Student: A lone glutamate sits among the mostly oily and aromatic side chains of this site. It belongs to our target, a coenzyme Q-binding protein COQ10 START domain-containing protein from Aspergillus.

The target sequence is: MDGTTMEQPATPTIQPGDAVLQLQSSVLIDAPIAAVWNALTDTSTWAKWNQFVPRVTMRAQQPDSPSLPSVSSDQQQQQQQPLSPVLRQGSHATFHVRMNAASPGPQREATVHLTVTECSPPDLLATTTTTTNPRARIVWVNDAPAQGFLMSSLLTAERVHELSVVDVAVGGEGEGGKVKQMTRVRNWENQTGYLAYVVRWMYGRVLREDFEIWVQGLKEYVELV

The starting binder is a nanobody: QVQLVESGGGSVQAGGSLRLSCVASGDVSKIILIGWFRQAPGKEREGVAALLKVLGKNYYADSVKGRFTVSLDNAKNTVYLQMNSLKPEDTALYYCAALTGLVGPYVDDEDFDYWGQGTQVTVSA

Predicted starting complex, target first:
Amino acid sequence: MDGTTMEQPATPTIQPGDAVLQLQSSVLIDAPIAAVWNALTDTSTWAKWNQFVPRVTMRAQQPDSPSLPSVSSDQQQQQQQPLSPVLRQGSHATFHVRMNAASPGPQREATVHLTVTECSPPDLLATTTTTTNPRARIVWVNDAPAQGFLMSSLLTAERVHELSVVDVAVGGEGEGGKVKQMTRVRNWENQTGYLAYVVRWMYGRVLREDFEIWVQGLKEYVELV
Amino acid sequence: QVQLVESGGGSVQAGGSLRLSCVASGDVSKIILIGWFRQAPGKEREGVAALLKVLGKNYYADSVKGRFTVSLDNAKNTVYLQMNSLKPEDTALYYCAALTGLVGPYVDDEDFDYWGQGTQVTVSA
């Protein structure tokens, strides 16, 4: 059994049957979904918990909110706000990746350019539908323009995080059937293209471990605060 | 270390053909991918074709598919780019490049470790 034998959900453009490399991890975190989401999307926290991707360079972003005929645009076009470390839809980021996160010692970091194509934060205030637990989702994909035309054609990679609030039974039976709300994080990636075969062959096992390190690091960090 | 030397560039009329050569030397057994790139004046460098050595697979940019062919002579450690039906828009400085190690699960042009000096191709109308 290698890193590609388990079935997993589609990513936005890659069905499971078309994926060459499939990676996934999942964790339950004893923390509110907003706290988990904030740690996940605020890349300034990643040096503290993310042994797989400890450093991120933000290259470009869309403004925080959709700009309607917005206020004063002249002076701010060139020297607008500094780029935020928070991932949101339209962010273009470079992840600096330790390919073998579990290994001690120095290692060369891989450079991965990506863009956030979906970002749905938890909607803690919406009540227009009946009692569904809050959910959140962020998707990033390889940033084809930043990776060059040829290389982006050899590999397509799509990474999804979904967060949900789940009710977990705690305590005994009888009247003590208490429920605790926890946050489930599902993290998965599909890769396709000829280079994905080489990635699977060379790094499949190590990447599967790295995906576990990712979600476990997130859990440990958020549960301490 | 790997060294790459391109040759075979020149001037031709539209519709003509050229064959570029890329001779690899040094630690050639470590090469995973050899790519051909080009850069026209005032334009960004772009990938043209690649040979994925470990799988024996070739890839071509849409703009050259059907006109360009990559091949490998293992005995001479030489990768060829056969360019047929050349157009003026193919005018560029052509480079070969080698990738000797995947550092991560996503690859970009900056991950190519070794580059040749380039050979000029000029196609006149």

How does it sit on the target?

Tutor: All structures and outcomes here are computed predictions, not assay results. Numbering runs sequentially along each chain, without an antibody scheme. The binder's CDR3 loop reaches the target's strands, where its Tyr106 hydrogen-bonds to that glutamate, Glu189. CDR2 and several framework residues lie against helices around target Leu150 and Tyr194.

Student: What does Asp108→Ser in CDR3 do?

Tutor: The modelled interaction gets stronger. The aspartate touches target Gln147 and hydrogen-bonds to target His113. Serine keeps only the Gln147 contact, and binder Glu110 takes over the bond to the histidine. Perhaps removing one acid from an acidic stretch lets another settle better. This mutant becomes the parent, the design on which further changes are made.

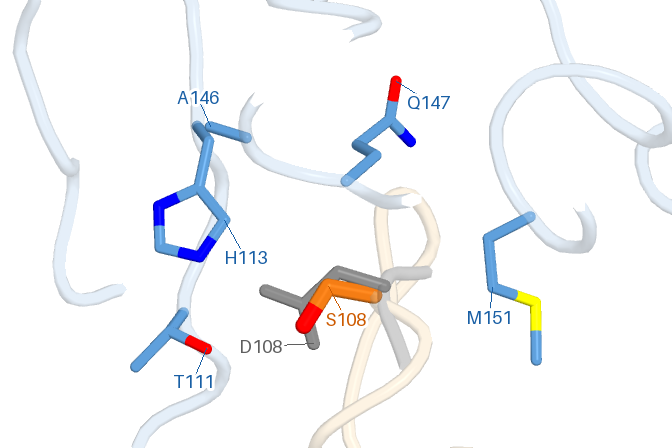
Asp108→Ser near target His113 and Gln147, with the old side chain gray, the new one orange and target residues blue. In every panel, a dashed line is a polar contact in that particular model; a bond that most other predictions lack is treated as absent in the text.

Student: And Ser108→Leu, at the same position?

Tutor: That is expected to hurt. Leucine reaches target Thr111 and His113 as well as Gln147, but binder Glu110 loses its bond to His113. The extra bulk seems a poor trade for that polar pairing, so serine stays.

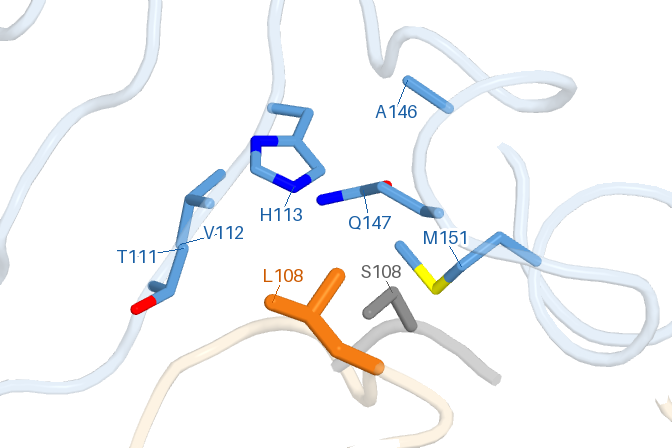
Ser108→Leu beside target Thr111, His113 and Gln147.

Student: What about Ile32→Glu in CDR1?

Tutor: Predicted affinity is lower than the parent's. Isoleucine only grazes target Val198 and Met202, and glutamate finds no lasting partner. A charge is probably unwelcome beside that nonpolar patch.

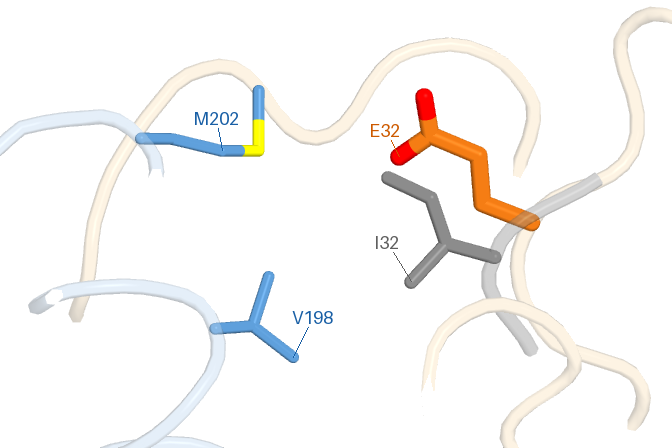
Ile32→Glu with target Val198 and Met202.

Student: Back in CDR3, how does Val107→Pro fare?

Tutor: It is far more likely to bind, by the model, and becomes the parent. Like valine, proline rests against target Met151 and Leu195, with a backbone hydrogen bond to Gln147. The gains lie elsewhere: binder Leu99 meets target Met151, and binder Pro105 meets target Val112. Proline restricts the backbone, so it may hold the loop in a shape that fits.

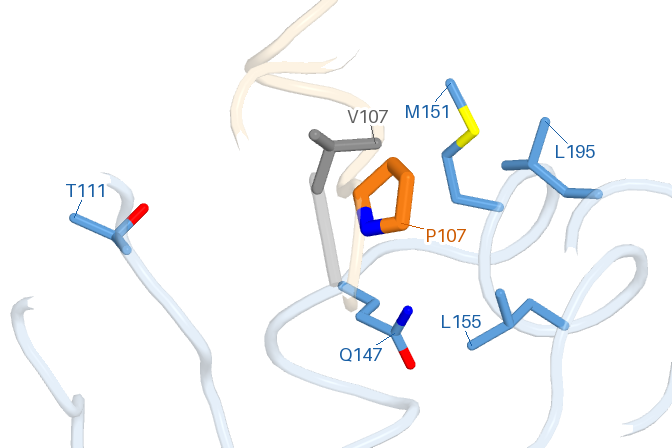
Val107→Pro among target Gln147, Met151 and Leu195.

Student: What happens with Val54→Met in CDR2?

Tutor: Predicted affinity is about the same. Valine brushes target Val198, while the longer methionine reaches target Trp201. That contact brings no evident benefit, and the parent keeps valine.

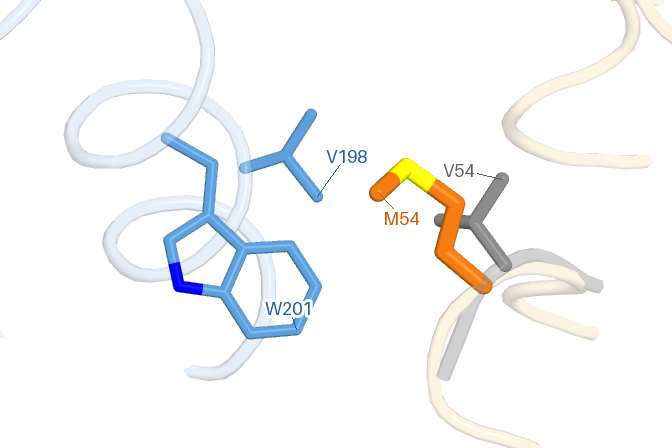
Val54→Met near target Val198 and Trp201.

Student: And Leu102→Gly in CDR3?

Tutor: The modelled interaction holds roughly steady, and the change is not kept. Leucine lies against target Val198, Val199, Met202 and Tyr203, with a backbone bond to Tyr203. Glycine gives these up for a backbone bond to target Arg108. Meanwhile binder Val103 takes over the Tyr203 bond, binder Ile32 meets Met202, and binder Tyr106 meets target Leu155. That rearrangement may offset the missing side chain.

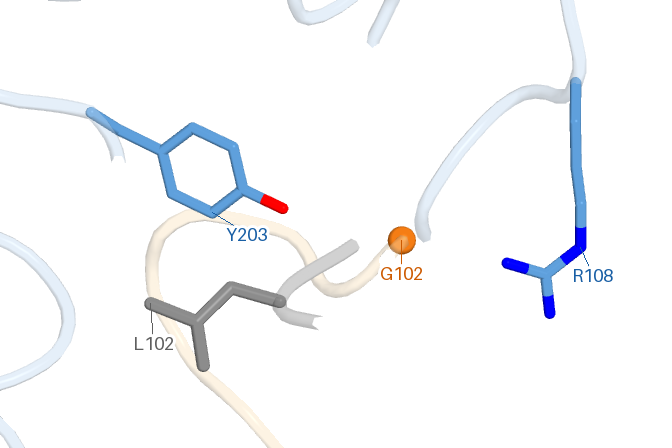
Leu102→Gly with target Arg108 and Tyr203, the old binder laid onto the new pose.

Student: What comes of Leu55→Val + Gly104→Asn, in CDR2 and CDR3?

Tutor: Predicted affinity is much lower. Leucine covers target Tyr194, Tyr197 and Val198, which the shorter valine hardly reaches. Asparagine presses against target Ala110 and hydrogen-bonds to the backbone of Thr111. Binder Leu33 gains contact with target Leu154, while binder Leu99 loses target Met151. This mutant alone cannot tell us which change is responsible, and neither is kept.

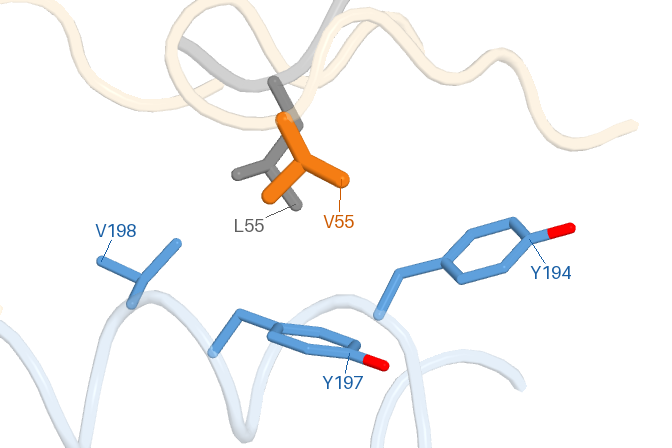
Leu55→Val beside target Tyr194, Tyr197 and Val198.

Student: How about Leu33→Arg in CDR1?

Tutor: By the model, this mutant is far less likely to bind. The parent's leucine sits just within reach of target Leu154. With arginine, the binder cannot be placed reliably, so there are no new contacts to interpret. Plausibly, a long charged side chain is hard to accommodate against this greasy helix.

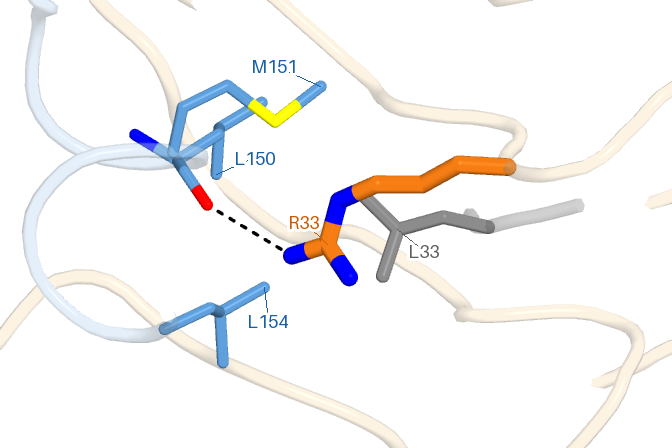
Leu33→Arg with target Leu150, Met151 and Leu154.

Student: What does Tyr106→Trp in CDR3 do?

Tutor: It is expected to make little difference. Tryptophan preserves tyrosine's contacts with target Val112, Asn142 and Ala157 and its hydrogen bond to Glu189, adding Leu114, Trp140 and Val141. Either aromatic hydrogen-bond donor appears to suit this pocket, and tyrosine stays.

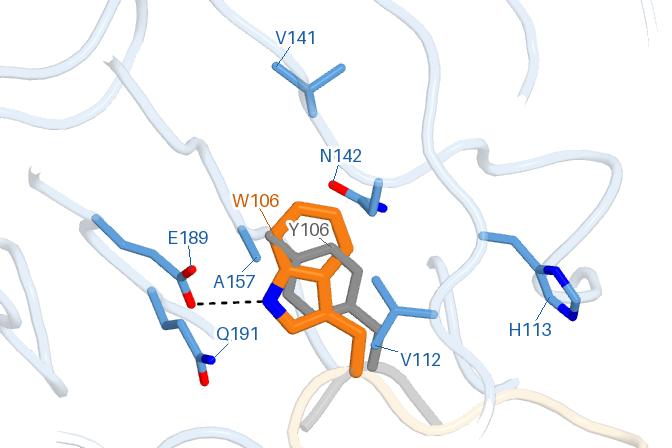
Tyr106→Trp among target Val112, Asn142, Ala157 and Glu189.

Student: And next door, Pro105→Phe?

Tutor: Predicted affinity hardly moves. Proline touches target Met99, Val112 and Leu207. Phenylalanine adds target Phe52 and Val97 and a backbone bond to Gln191, but binder Asp109 loses contact with target Leu150. The gains and loss may cancel, and the parent retains proline.

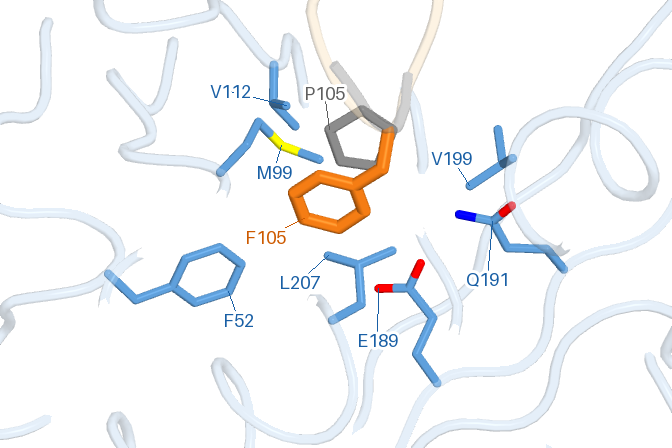
Pro105→Phe among target Phe52, Met99, Val112 and Leu207.

Student: How does Ser29→Asp + Leu52→Val, in CDR1 and CDR2, turn out?

Tutor: The pair is expected to help, and both changes enter the parent. Position 29 has no stable target contact with either side chain, and position 52 touches target Leu154 and Tyr194 before and after. Binder Leu33 now settles against Leu154. A smaller residue at 52 might allow that, but neither change can be credited separately.

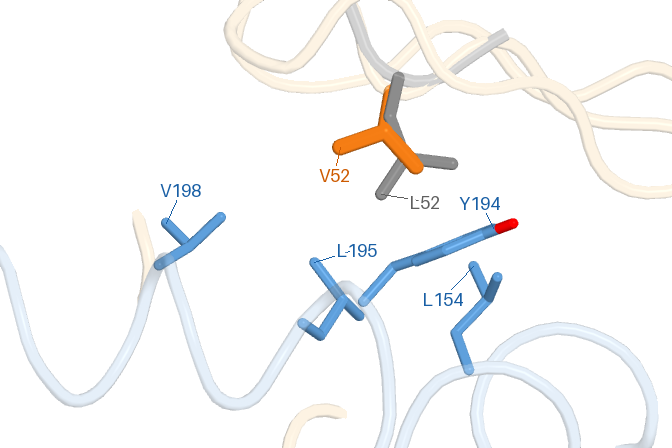
Leu52→Val near target Leu154 and Tyr194.

Student: What about Leu55→Val alone, on this parent?

Tutor: The modelled interaction gets weaker. Leucine spans target Tyr194 and Tyr197, whereas valine holds only Tyr197. The longer side chain seems necessary to reach both rings, and it stays.

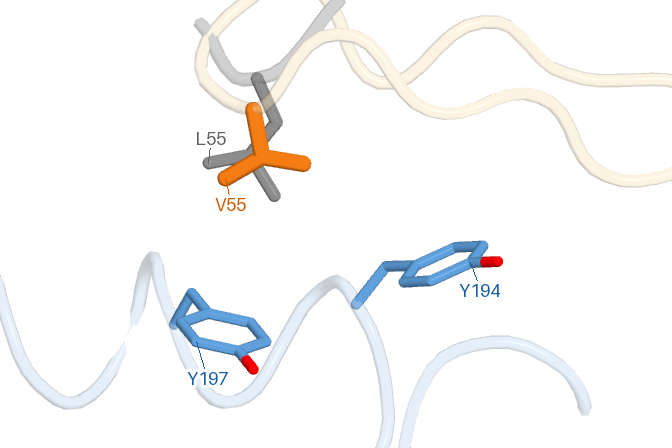
Leu55→Val with target Tyr194 and Tyr197.

Student: And Val54→Met, now that position 52 is valine?

Tutor: Again, predicted affinity is essentially level. Where valine skims target Val198, methionine lies against both Val198 and Trp201. Binder Ile32 gains target Met202, but binder Leu33 loses target Leu154, which may even things out. The parent is unchanged.

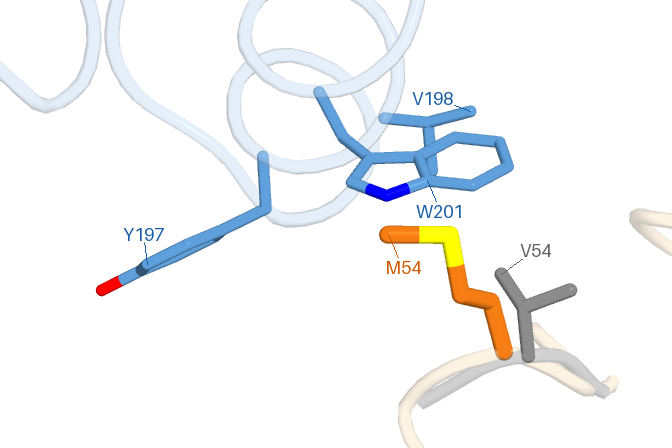
Val54→Met beside target Tyr197, Val198 and Trp201.

Student: What does Gly104→Asn do by itself?

Tutor: It makes binding less likely, by the model. Glycine lightly touches target Met99, Ala110 and Tyr203. Asparagine again meets Ala110 and bonds to the Thr111 backbone, but binder Pro105 loses the backbone bond it makes to target Gln191 in this parent, and binder Pro107 loses target Leu195. Glycine may permit a loop shape that asparagine disturbs. So each half of Leu55→Val + Gly104→Asn is expected to hurt alone, at least on this parent.

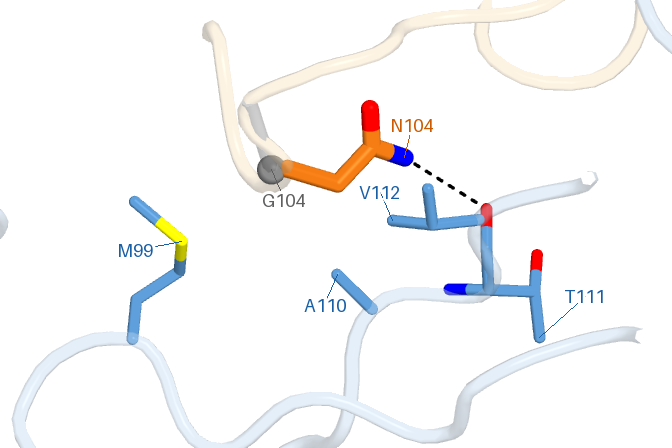
Gly104→Asn near target Met99, Ala110 and Thr111.

Student: Which design comes out best overall?

Tutor: The one carrying Ser29→Asp + Leu52→Val + Val107→Pro + Asp108→Ser. Its predicted affinity is far higher than the starting binder's, and its interface is modelled with confidence.

Its sequence is: QVQLVESGGGSVQAGGSLRLSCVASGDVDKIILIGWFRQAPGKEREGVAALVKVLGKNYYADSVKGRFTVSLDNAKNTVYLQMNSLKPEDTALYYCAALTGLVGPYPSDEDFDYWGQGTQVTVSA

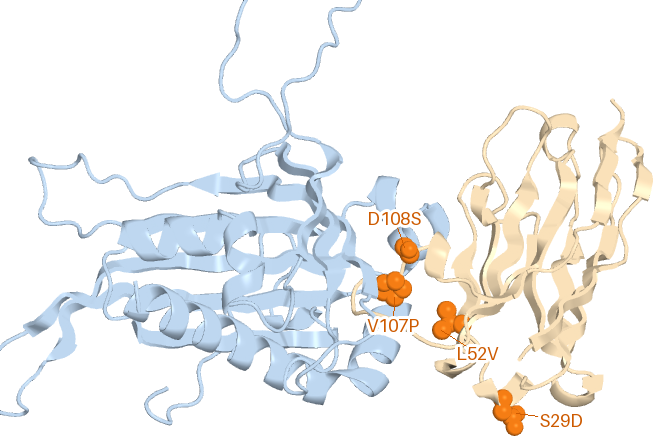
The whole final complex, with the target pale blue, the binder pale orange and side chains that differ from the start as orange spheres.

Student: So what does this target want from a binder?

Tutor: The predictions favor a well-shaped CDR3: glycine at 104, proline at 107 against target Met151 and Leu195, and an aromatic donor at 106 for target Glu189. They also favor a small serine at 108, which appears to leave target His113 available to binder Glu110. Binder Asp109 bonds to the target backbone around Gln147 and Leu150.

Along the helices, they favor nonpolar side chains: binder Ile32 by target Val198, binder Leu33 by target Leu154, and binder Leu55 across target Tyr194 and Tyr197. Binder Val52 and Asp29 are supported only as a pair. Binder Phe37, Ala50 and Tyr59 surround target Leu150, though no mutant probes them.

The predictions argue against glutamate at 32, arginine at 33, shortening 55, and added bulk at 104 or 108. Larger side chains at 54, 105 and 106 touch more of the target without raising predicted affinity, so weigh each new contact against what happens to the rest of the interface.